The target is an ester cyclase from an Anaerolineales bacterium.

Target sequence: MTPEEKMALVKGLILSRDVEAARQHPGLAEEIPMLQMLAIAFSDVEVAVPLQFCDGDWVATQAIYHQTHTGSFMGIPATNKRIKTEVLMFHRVVDGKIVQQHSQANSAEMMGELGALRRFDH

Starting nanobody, numbered sequentially along the chain: QVQLVESGGGLVQAGGSLRLSCAASGSISSTNAVGWYRQAPGKERELVAAIFGGNNLYYADSVKGRFTISRDNAKNTVYLQMNSLKPEDTAVYYCNFGVLYEGPDGPEVEDYWGKGTPVTVSS

Structure prediction before any mutation:
Amino acid sequence: MTPEEKMALVKGLILSRDVEAARQHPGLAEEIPMLQMLAIAFSDVEVAVPLQFCDGDWVATQAIYHQTHTGSFMGIPATNKRIKTEVLMFHRVVDGKIVQQHSQANSAEMMGELGALRRFDH
Amino acid sequence: QVQLVESGGGLVQAGGSLRLSCAASGSISSTNAVGWYRQAPGKERELVAAIFGGNNLYYADSVKGRFTISRDNAKNTVYLQMNSLKPEDTAVYYCNFGVLYEGPDGPEVEDYWGKGTPVTVSS
């Protein structure tokens, strides 16, 4: 695959948020449960990819999510807040398949916006 | 049904260390969101540390650089290594597991909480 084809494969998966398509990639297997949990927790999702690079087998991607917290997440009931999350990802693409993935989200900002202080009485 | 048991709490002097464990028992189909909360007397419960998926970590500002969360998927256990403990860390510590399962209308998440393990840090 060309660098452009590798970047398009990764970007297509990110923008579609298609869990069944992600299952076709062995390097994404460990992320499937988190993708399902996020889909339960958030709705009205908008995704942008402002920056993407490819070097050899590796695709680096910056994704910006804007989404509404409408379901339970980490014991936090729905707040209906609109949140912005940045995720930086690396994907290794070999023979048209993602075989490795690493990611880092701005979790401090996300948890702060969700109000990580909770009473247990509800 | 999932049951969570925290352990490793106790009394420790300031500057000391403790390692908390939270073991899940029962049938766990999938979980990739685990965390530690704490509640000091008269205060709201606060999130201390969490793991999302394989690599996404959260730490409250008050514990960054001192606490480390980790997990052992083979044992269904999450750990909190607490170093350089301060009297302000005195609280009951609770673990939380978000468990993914197949419900009648597709995937669902259930949150499970431990009973808590007390930590007292003396000056």

Every structure and every effect on binding described here is a computational prediction, not a measurement.

## Variant 1: positions 58 and 107

Q: With the starting nanobody as the reference, what does Tyr58→His + Pro107→His do?

A: The variant is predicted to bind more weakly. In the reference, Tyr58 of CDR2 rests against the target's Ser107, Ala108 and Met111, while the binder's Pro107, in CDR3, grazes target Gln36 and Ile40. The double mutant cannot be placed reliably, so neither histidine can be singled out.

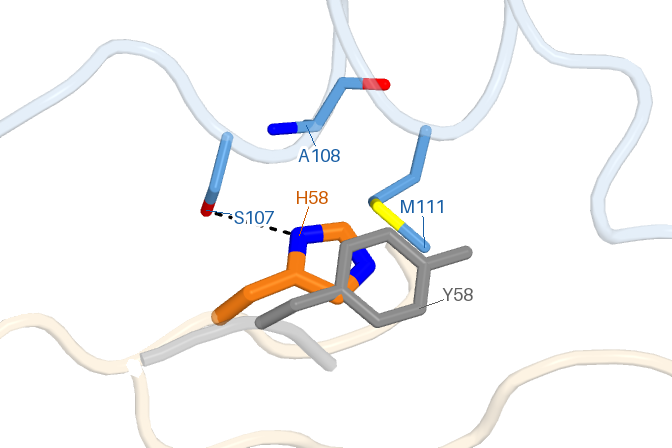
Tyr58→His, with the old side chain in gray, the new one in orange, and target Ser107, Ala108 and Met111 in blue. Dashes in these pictures mark polar contacts in a single prediction; some don't hold up in repeat predictions, and the text doesn't count them.

## Variant 2: positions 57 and 111

Q: How does Leu57→Phe + Asp111→Thr fare?

A: Predicted binding is weaker. Leu57 in CDR2 only brushes target Ser107, but Asp111 in CDR3 hydrogen-bonds to the target's Ser72 and Gly75 backbone. Threonine may not sustain those bonds, though the variant's binding geometry is too uncertain to tell.

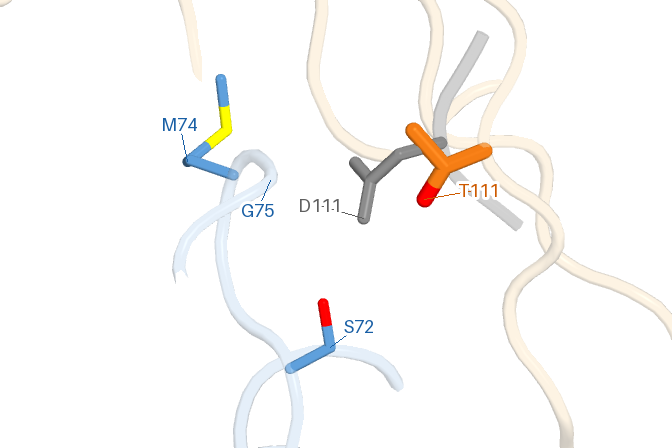
Asp111→Thr beside target Ser72, Met74 and Gly75.

## Variant 3: positions 32 and 54

Q: What about Asn32→Asp in CDR1 + Gly54→Arg in CDR2?

A: This pair is predicted to bind more tightly and becomes the reference. Gly54 hardly reaches target Glu31, whereas the long, positive Arg54 lies along target Glu30 and forms a salt bridge with it. Asp32 sits more loosely on target Pro33 and Met34 than the asparagine does, and the binder's framework residues Arg45 and Leu47 lose their backbone hydrogen bonds to the target. The charge pair is the likeliest source of the gain, although neither mutation is tested alone.

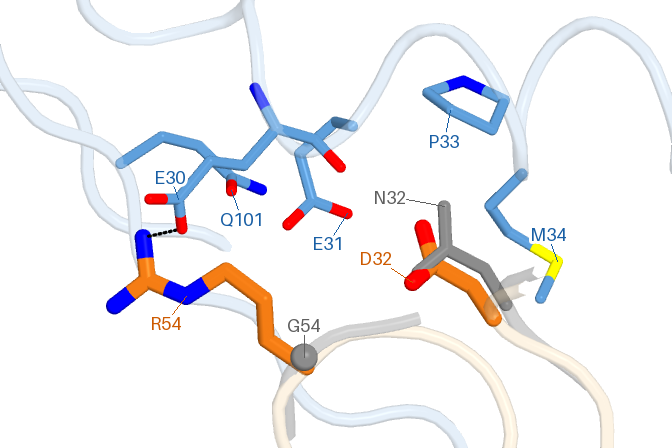
Asn32→Asp + Gly54→Arg with target Glu30, Glu31, Pro33, Met34 and Gln101.

## Variant 4: positions 56 and 107

Q: What happens with Asn56→Asp + Pro107→Ser?

A: The combination is predicted to be severely damaging. In the reference, Asn56 of CDR2 hydrogen-bonds to the backbone of target Ala105, and the binder's Pro107 leans on target Gln36. Aspartate cannot donate a side-chain hydrogen bond, and serine lacks proline's rigid ring. Either could matter, but no dependable complex emerges to show which.

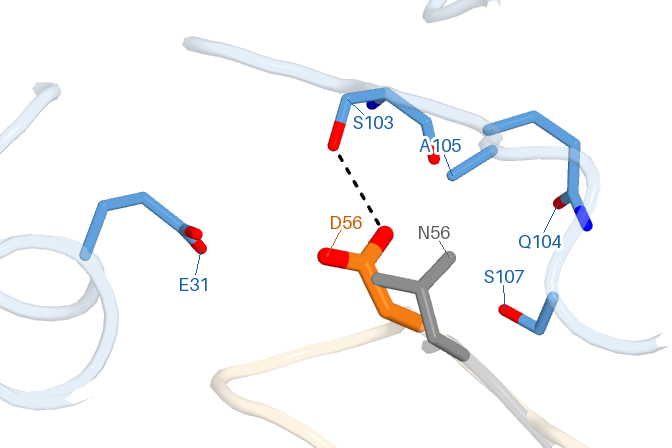
Asn56→Asp near target Glu31, Ser103, Gln104, Ala105 and Ser107.

## Variant 5: positions 33, 50 and 53

Q: How does the nanobody respond to Ala33→Gly + Ala50→Gly + Gly53→Lys?

A: It is predicted to bind far more weakly, with no clear placement on the target. Ala33 in CDR1 normally nestles against target Met37 and Met74. In CDR2, Ala50 skims target Met74 and Gly53 skims target Met34. Removing methyl groups and adding a long, charged side chain plausibly suits this greasy surface poorly.

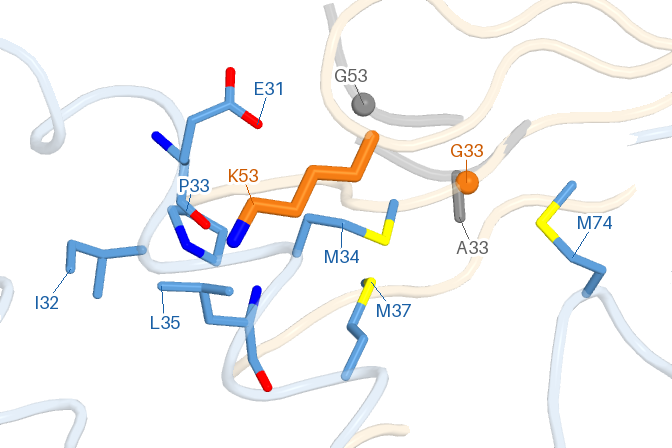
Ala33→Gly + Gly53→Lys, laid onto the reference pose, with target residues including Met34, Met37 and Met74.

## Variant 6: positions 53, 55 and 100

Q: What is the effect of Gly53→Val + Asn55→Gln + Leu100→Thr?

A: Predicted binding is much weaker, and the pose becomes uncertain. Leu100 in CDR3 covers target Pro33, Gln36 and Met37, which a smaller, more polar threonine would probably do less well. Valine may also crowd target Met34 or strain CDR2. Asn55 has only faint contact to lose, with target Ser103 and Gln104.

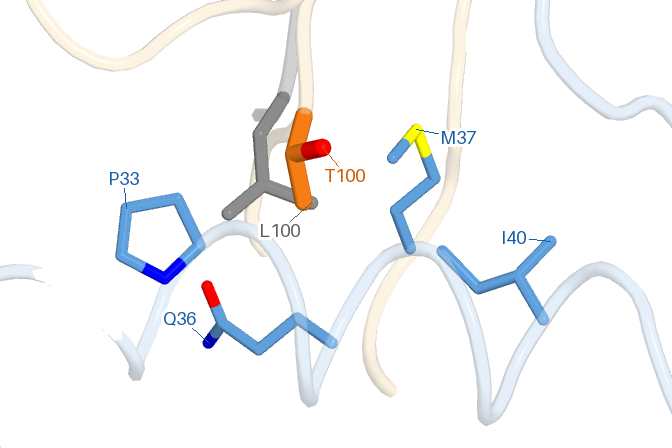
Leu100→Thr facing target Pro33, Gln36, Met37 and Ile40.

## Variant 7: position 111

Q: What does Asp111→Thr do by itself?

A: It is predicted to be harmful. Asp111 hydrogen-bonds to target Ser72 in the reference, and this single mutation leaves the nanobody without a convincing pose. A carboxylate seems to suit that target loop better than threonine's neutral, branched side chain.

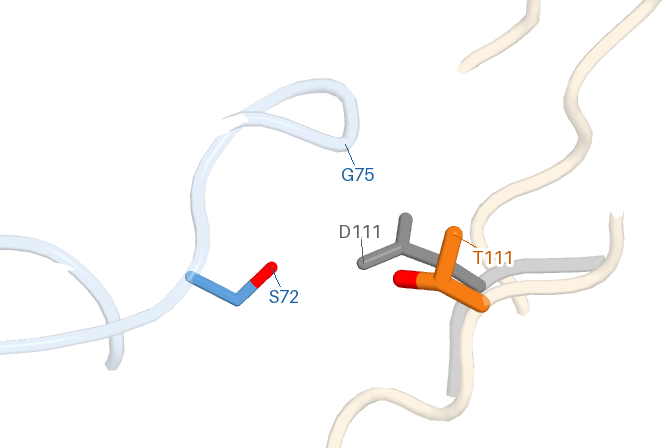
Asp111→Thr next to target Ser72 and Gly75.

## Variant 8: position 108

Q: What comes of Glu108→Asp in CDR3?

A: The mutation is predicted to be tolerated, with essentially no change, and is not carried forward. Both acids only graze target Ile40, so side-chain length appears to matter little here. Elsewhere, the binder's Phe52 gains contact with target Met34, while its Val109 loses contact with target Met37.

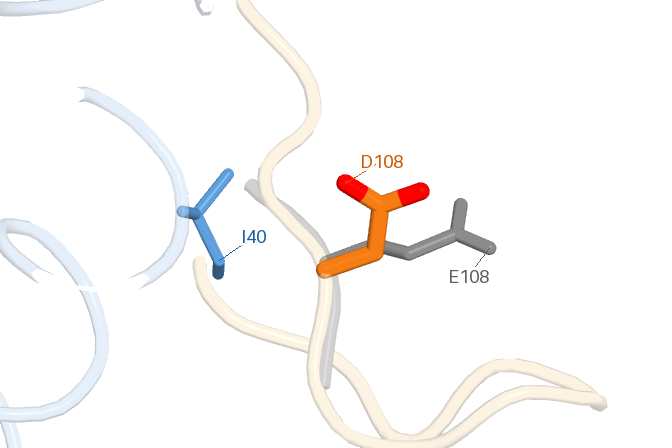
Glu108→Asp beside target Ile40.

## Variant 9: positions 57 and 58

Q: How does Leu57→Ser + Tyr58→Val compare with the reference?

A: Predicted binding is about the same, so the reference stays. Ser57 gives up a marginal contact with target Ser107. Tyr58 reaches target Ala108, Met111 and Leu117, whereas the shorter valine settles on target Ser107 and Ala108. An aromatic ring therefore looks dispensable at position 58.

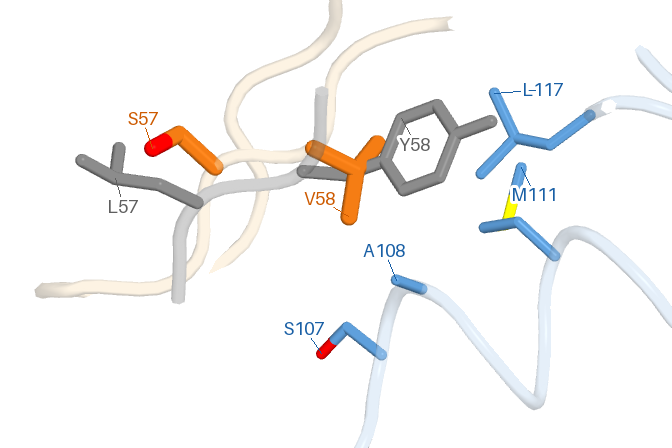
Leu57→Ser + Tyr58→Val with target Ser107, Ala108, Met111 and Leu117.

## Variant 10: positions 31, 56 and 107

Q: What follows from Thr31→Ile + Asn56→Asp + Pro107→Asp?

A: The variant is predicted to bind more weakly. Ile31 in CDR1 loses threonine's light touch on target Met37, and Asp56 hydrogen-bonds to target Ser107 instead of the Ala105 backbone. The binder's Asp107 bonds to target Gln36 and meets target Ile40, while its Glu102 gains a salt bridge to target Arg23 and a hydrogen bond to target Gln36. These added contacts do not explain the decline, though Asn56→Asp, shared with variant 4, is a suspect.

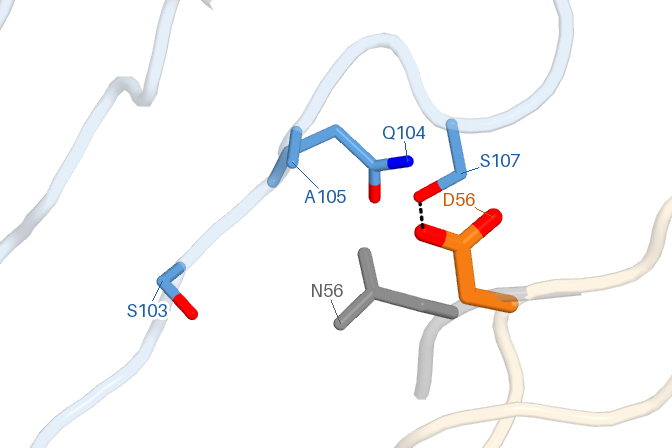
Asn56→Asp alongside target Ser103, Gln104, Ala105 and Ser107.

## Variant 11: positions 51 and 111

Q: What about Ile51→Met + Asp111→Thr?

A: The pair is predicted to be damaging. Position 51 in CDR2 stays at the fringe of target Met74 with either residue. Thr111 remains near target Ser72 but makes no hydrogen bond, supporting the idea that aspartate matters here. The binder's Arg54 also loses its packing against target Glu30.

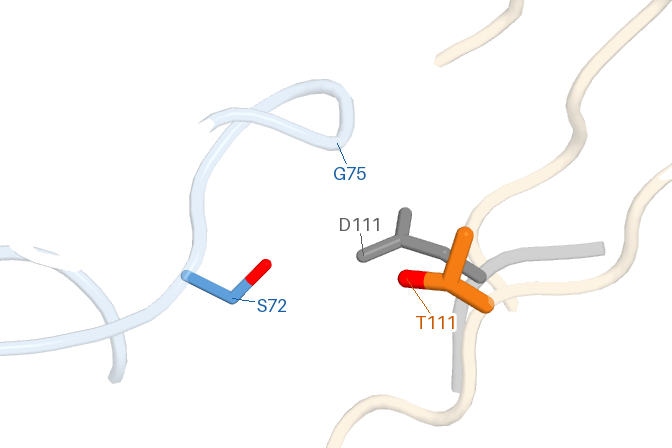
Asp111→Thr with target Ser72 and Gly75.

## Variant 12: positions 53 and 56

Q: How does Gly53→Leu + Asn56→Ser turn out?

A: Predicted binding is far weaker, and no trustworthy arrangement is found. Serine may be too short to keep Asn56's bond to the target's Ala105 backbone, and leucine adds bulk near target Met34. Lysine, valine and leucine at position 53 all accompany large losses, suggesting that the loop needs glycine's size or flexibility, though other mutations are present each time.

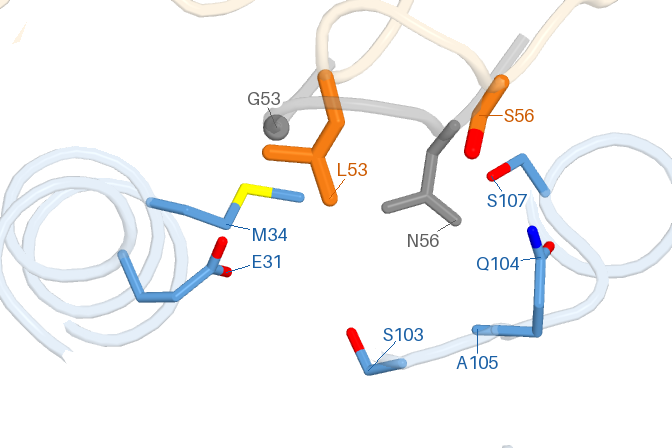
Gly53→Leu + Asn56→Ser near target Glu31, Met34, Ser103, Gln104, Ala105 and Ser107.

## Variant 13: position 96

Q: What does Asn96→Ile, at the base of CDR3, do?

A: It is predicted to bind far more tightly and becomes the reference. The polar asparagine scarcely meets target Met74 and Gly75, whereas isoleucine presses against Met74, probably giving that methionine a better hydrophobic partner. The binder also gains hydrogen bonds from Asp111 to the target's Gly75 backbone and from the Asn55 backbone to target Gln104, while some packing, including Ala33 on target Met37, is lost.

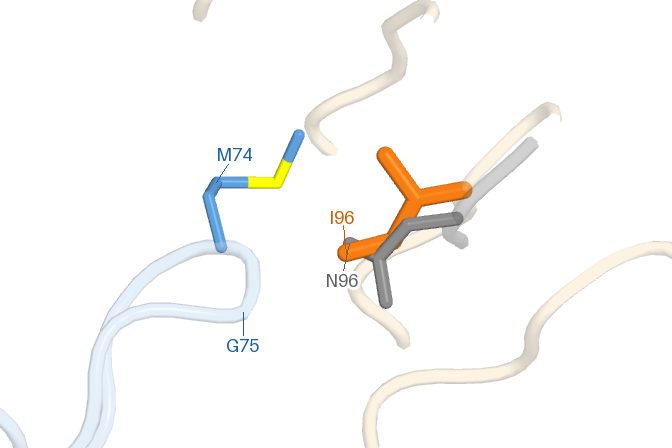
Asn96→Ile beside target Met74 and Gly75.

## Variant 14: positions 29, 58 and 96

Q: What happens with Ser29→Lys + Tyr58→Phe + Ile96→Asn?

A: Together they are predicted to be very harmful. The nanobody shifts, and both position 96 and Ala33 lose their packing on target Met74. Phe58 keeps only target Met111 from the tyrosine's broader footprint, and Lys29 in CDR1 makes no lasting contact where serine brushes target Pro33. Given variant 13, losing Ile96 is the simplest explanation.

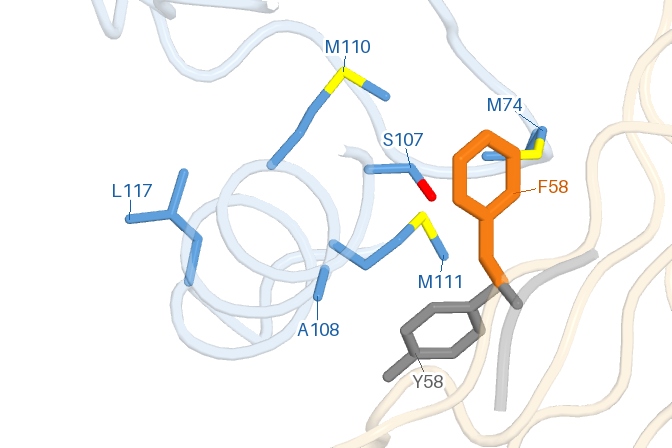
Tyr58→Phe among target Met74, Ser107, Ala108, Met110, Met111 and Leu117.

## Variant 15: positions 52, 96 and 108

Q: How does Phe52→Met + Ile96→Asn + Glu108→Pro fare?

A: It is predicted to bind much more weakly, without a well-defined pose. In the reference, Phe52 of CDR2 sits among target Phe73, Met74, Ser107 and Met111. Flexible methionine may fill that space less well, and proline may distort CDR3 near target Ile40. However, removing Ile96 from target Met74 could account for the loss alone.

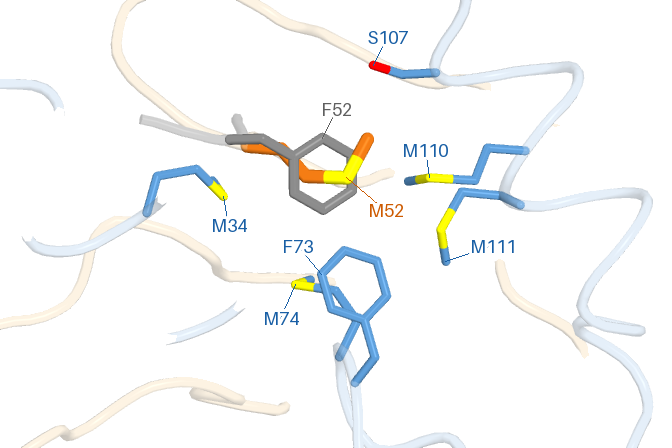
Phe52→Met among target Met34, Phe73, Met74, Ser107, Met110 and Met111.

## Variant 16: positions 34, 52 and 55

Q: What is the effect of Val34→Met + Phe52→Trp + Asn55→Tyr?

A: The set is predicted to be advantageous and becomes the reference. Trp52 keeps target Phe73, Ser107 and Met111, gives up target Met74, and reaches target Met34 and Met110. In place of Asn55's backbone bond to target Gln104, Tyr55 lies along the target strand at His102 and Ser103, hydrogen-bonding to His102 and the Gln101 backbone. The binder's own residue 34, in CDR1, still only skims target Met74. The larger aromatic side chains thus probably supply the gain, though their shares cannot be separated.

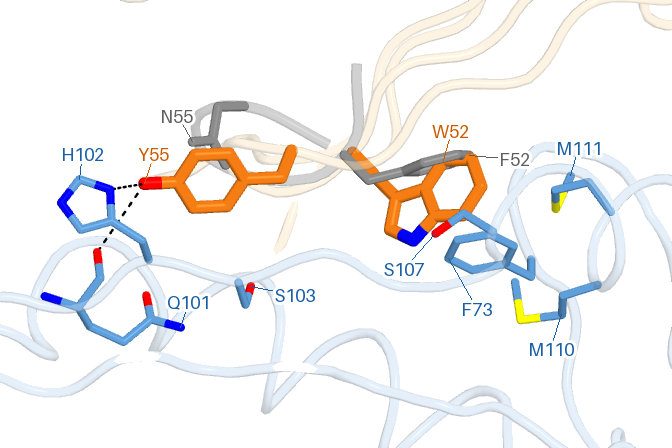
Phe52→Trp + Asn55→Tyr with target Phe73, Gln101, His102, Ser103, Ser107, Met110 and Met111.

## Variant 17: position 58

Q: What does Tyr58→Phe do by itself?

A: It is predicted to be harmless but no real gain, so the reference keeps tyrosine. Tyr58 rests on target Met111, and phenylalanine additionally reaches target Ala108, Ala116 and Leu117. The binder's Arg54 also gains a salt bridge to target Glu31. The hydroxyl appears unnecessary, and more contacts need not mean stronger predicted binding.

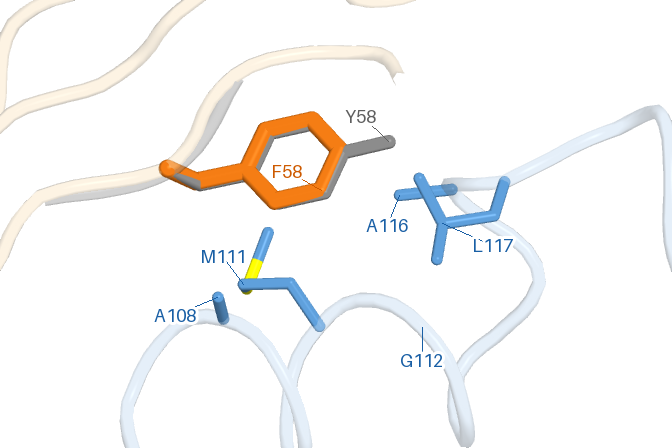
Tyr58→Phe near target Ala108, Met111, Gly112, Ala116 and Leu117.

## The resulting design

The best design is variant 16, which is predicted to bind far more tightly than the starting nanobody. It carries Asn32→Asp + Val34→Met + Phe52→Trp + Gly54→Arg + Asn55→Tyr + Asn96→Ile.

Final sequence: QVQLVESGGGLVQAGGSLRLSCAASGSISSTDAMGWYRQAPGKERELVAAIWGRYNLYYADSVKGRFTISRDNAKNTVYLQMNSLKPEDTAVYYCIFGVLYEGPDGPEVEDYWGKGTPVTVSS

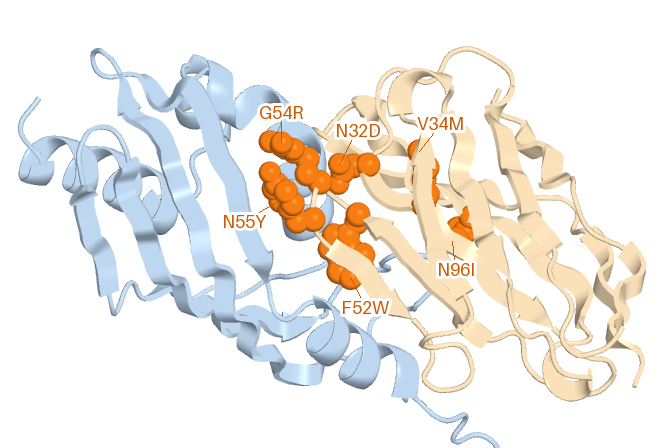
The final complex, with the target in pale blue, the binder in pale orange, and side chains that differ from the start as orange spheres.

## What this target wants from a binder

The predictions favor hydrophobic cover for the target's methionine-rich surface. The clearest case is the binder's Ile96 against target Met74. On the binder, Trp52 spans target Met34, Phe73, Met110 and Met111, while Ala33, Leu100 and Val109 surround target Met37.

Around that core, they favor specific polar partners: Arg54 for target Glu30, Tyr55 for the target strand around His102, and Asp111 for the target's Ser72–Gly75 loop. Support for Trp52, Arg54 and Tyr55 comes only from combined mutations. There is more freedom at binder position 58, where tyrosine, phenylalanine and valine all appear to serve, and at 108, which accepts either acid.

The predictions argue most directly against asparagine at binder position 96 and threonine at 111. They also favor keeping Gly53 and Asn56, since every variant replacing either has weaker predicted binding, although neither is changed alone.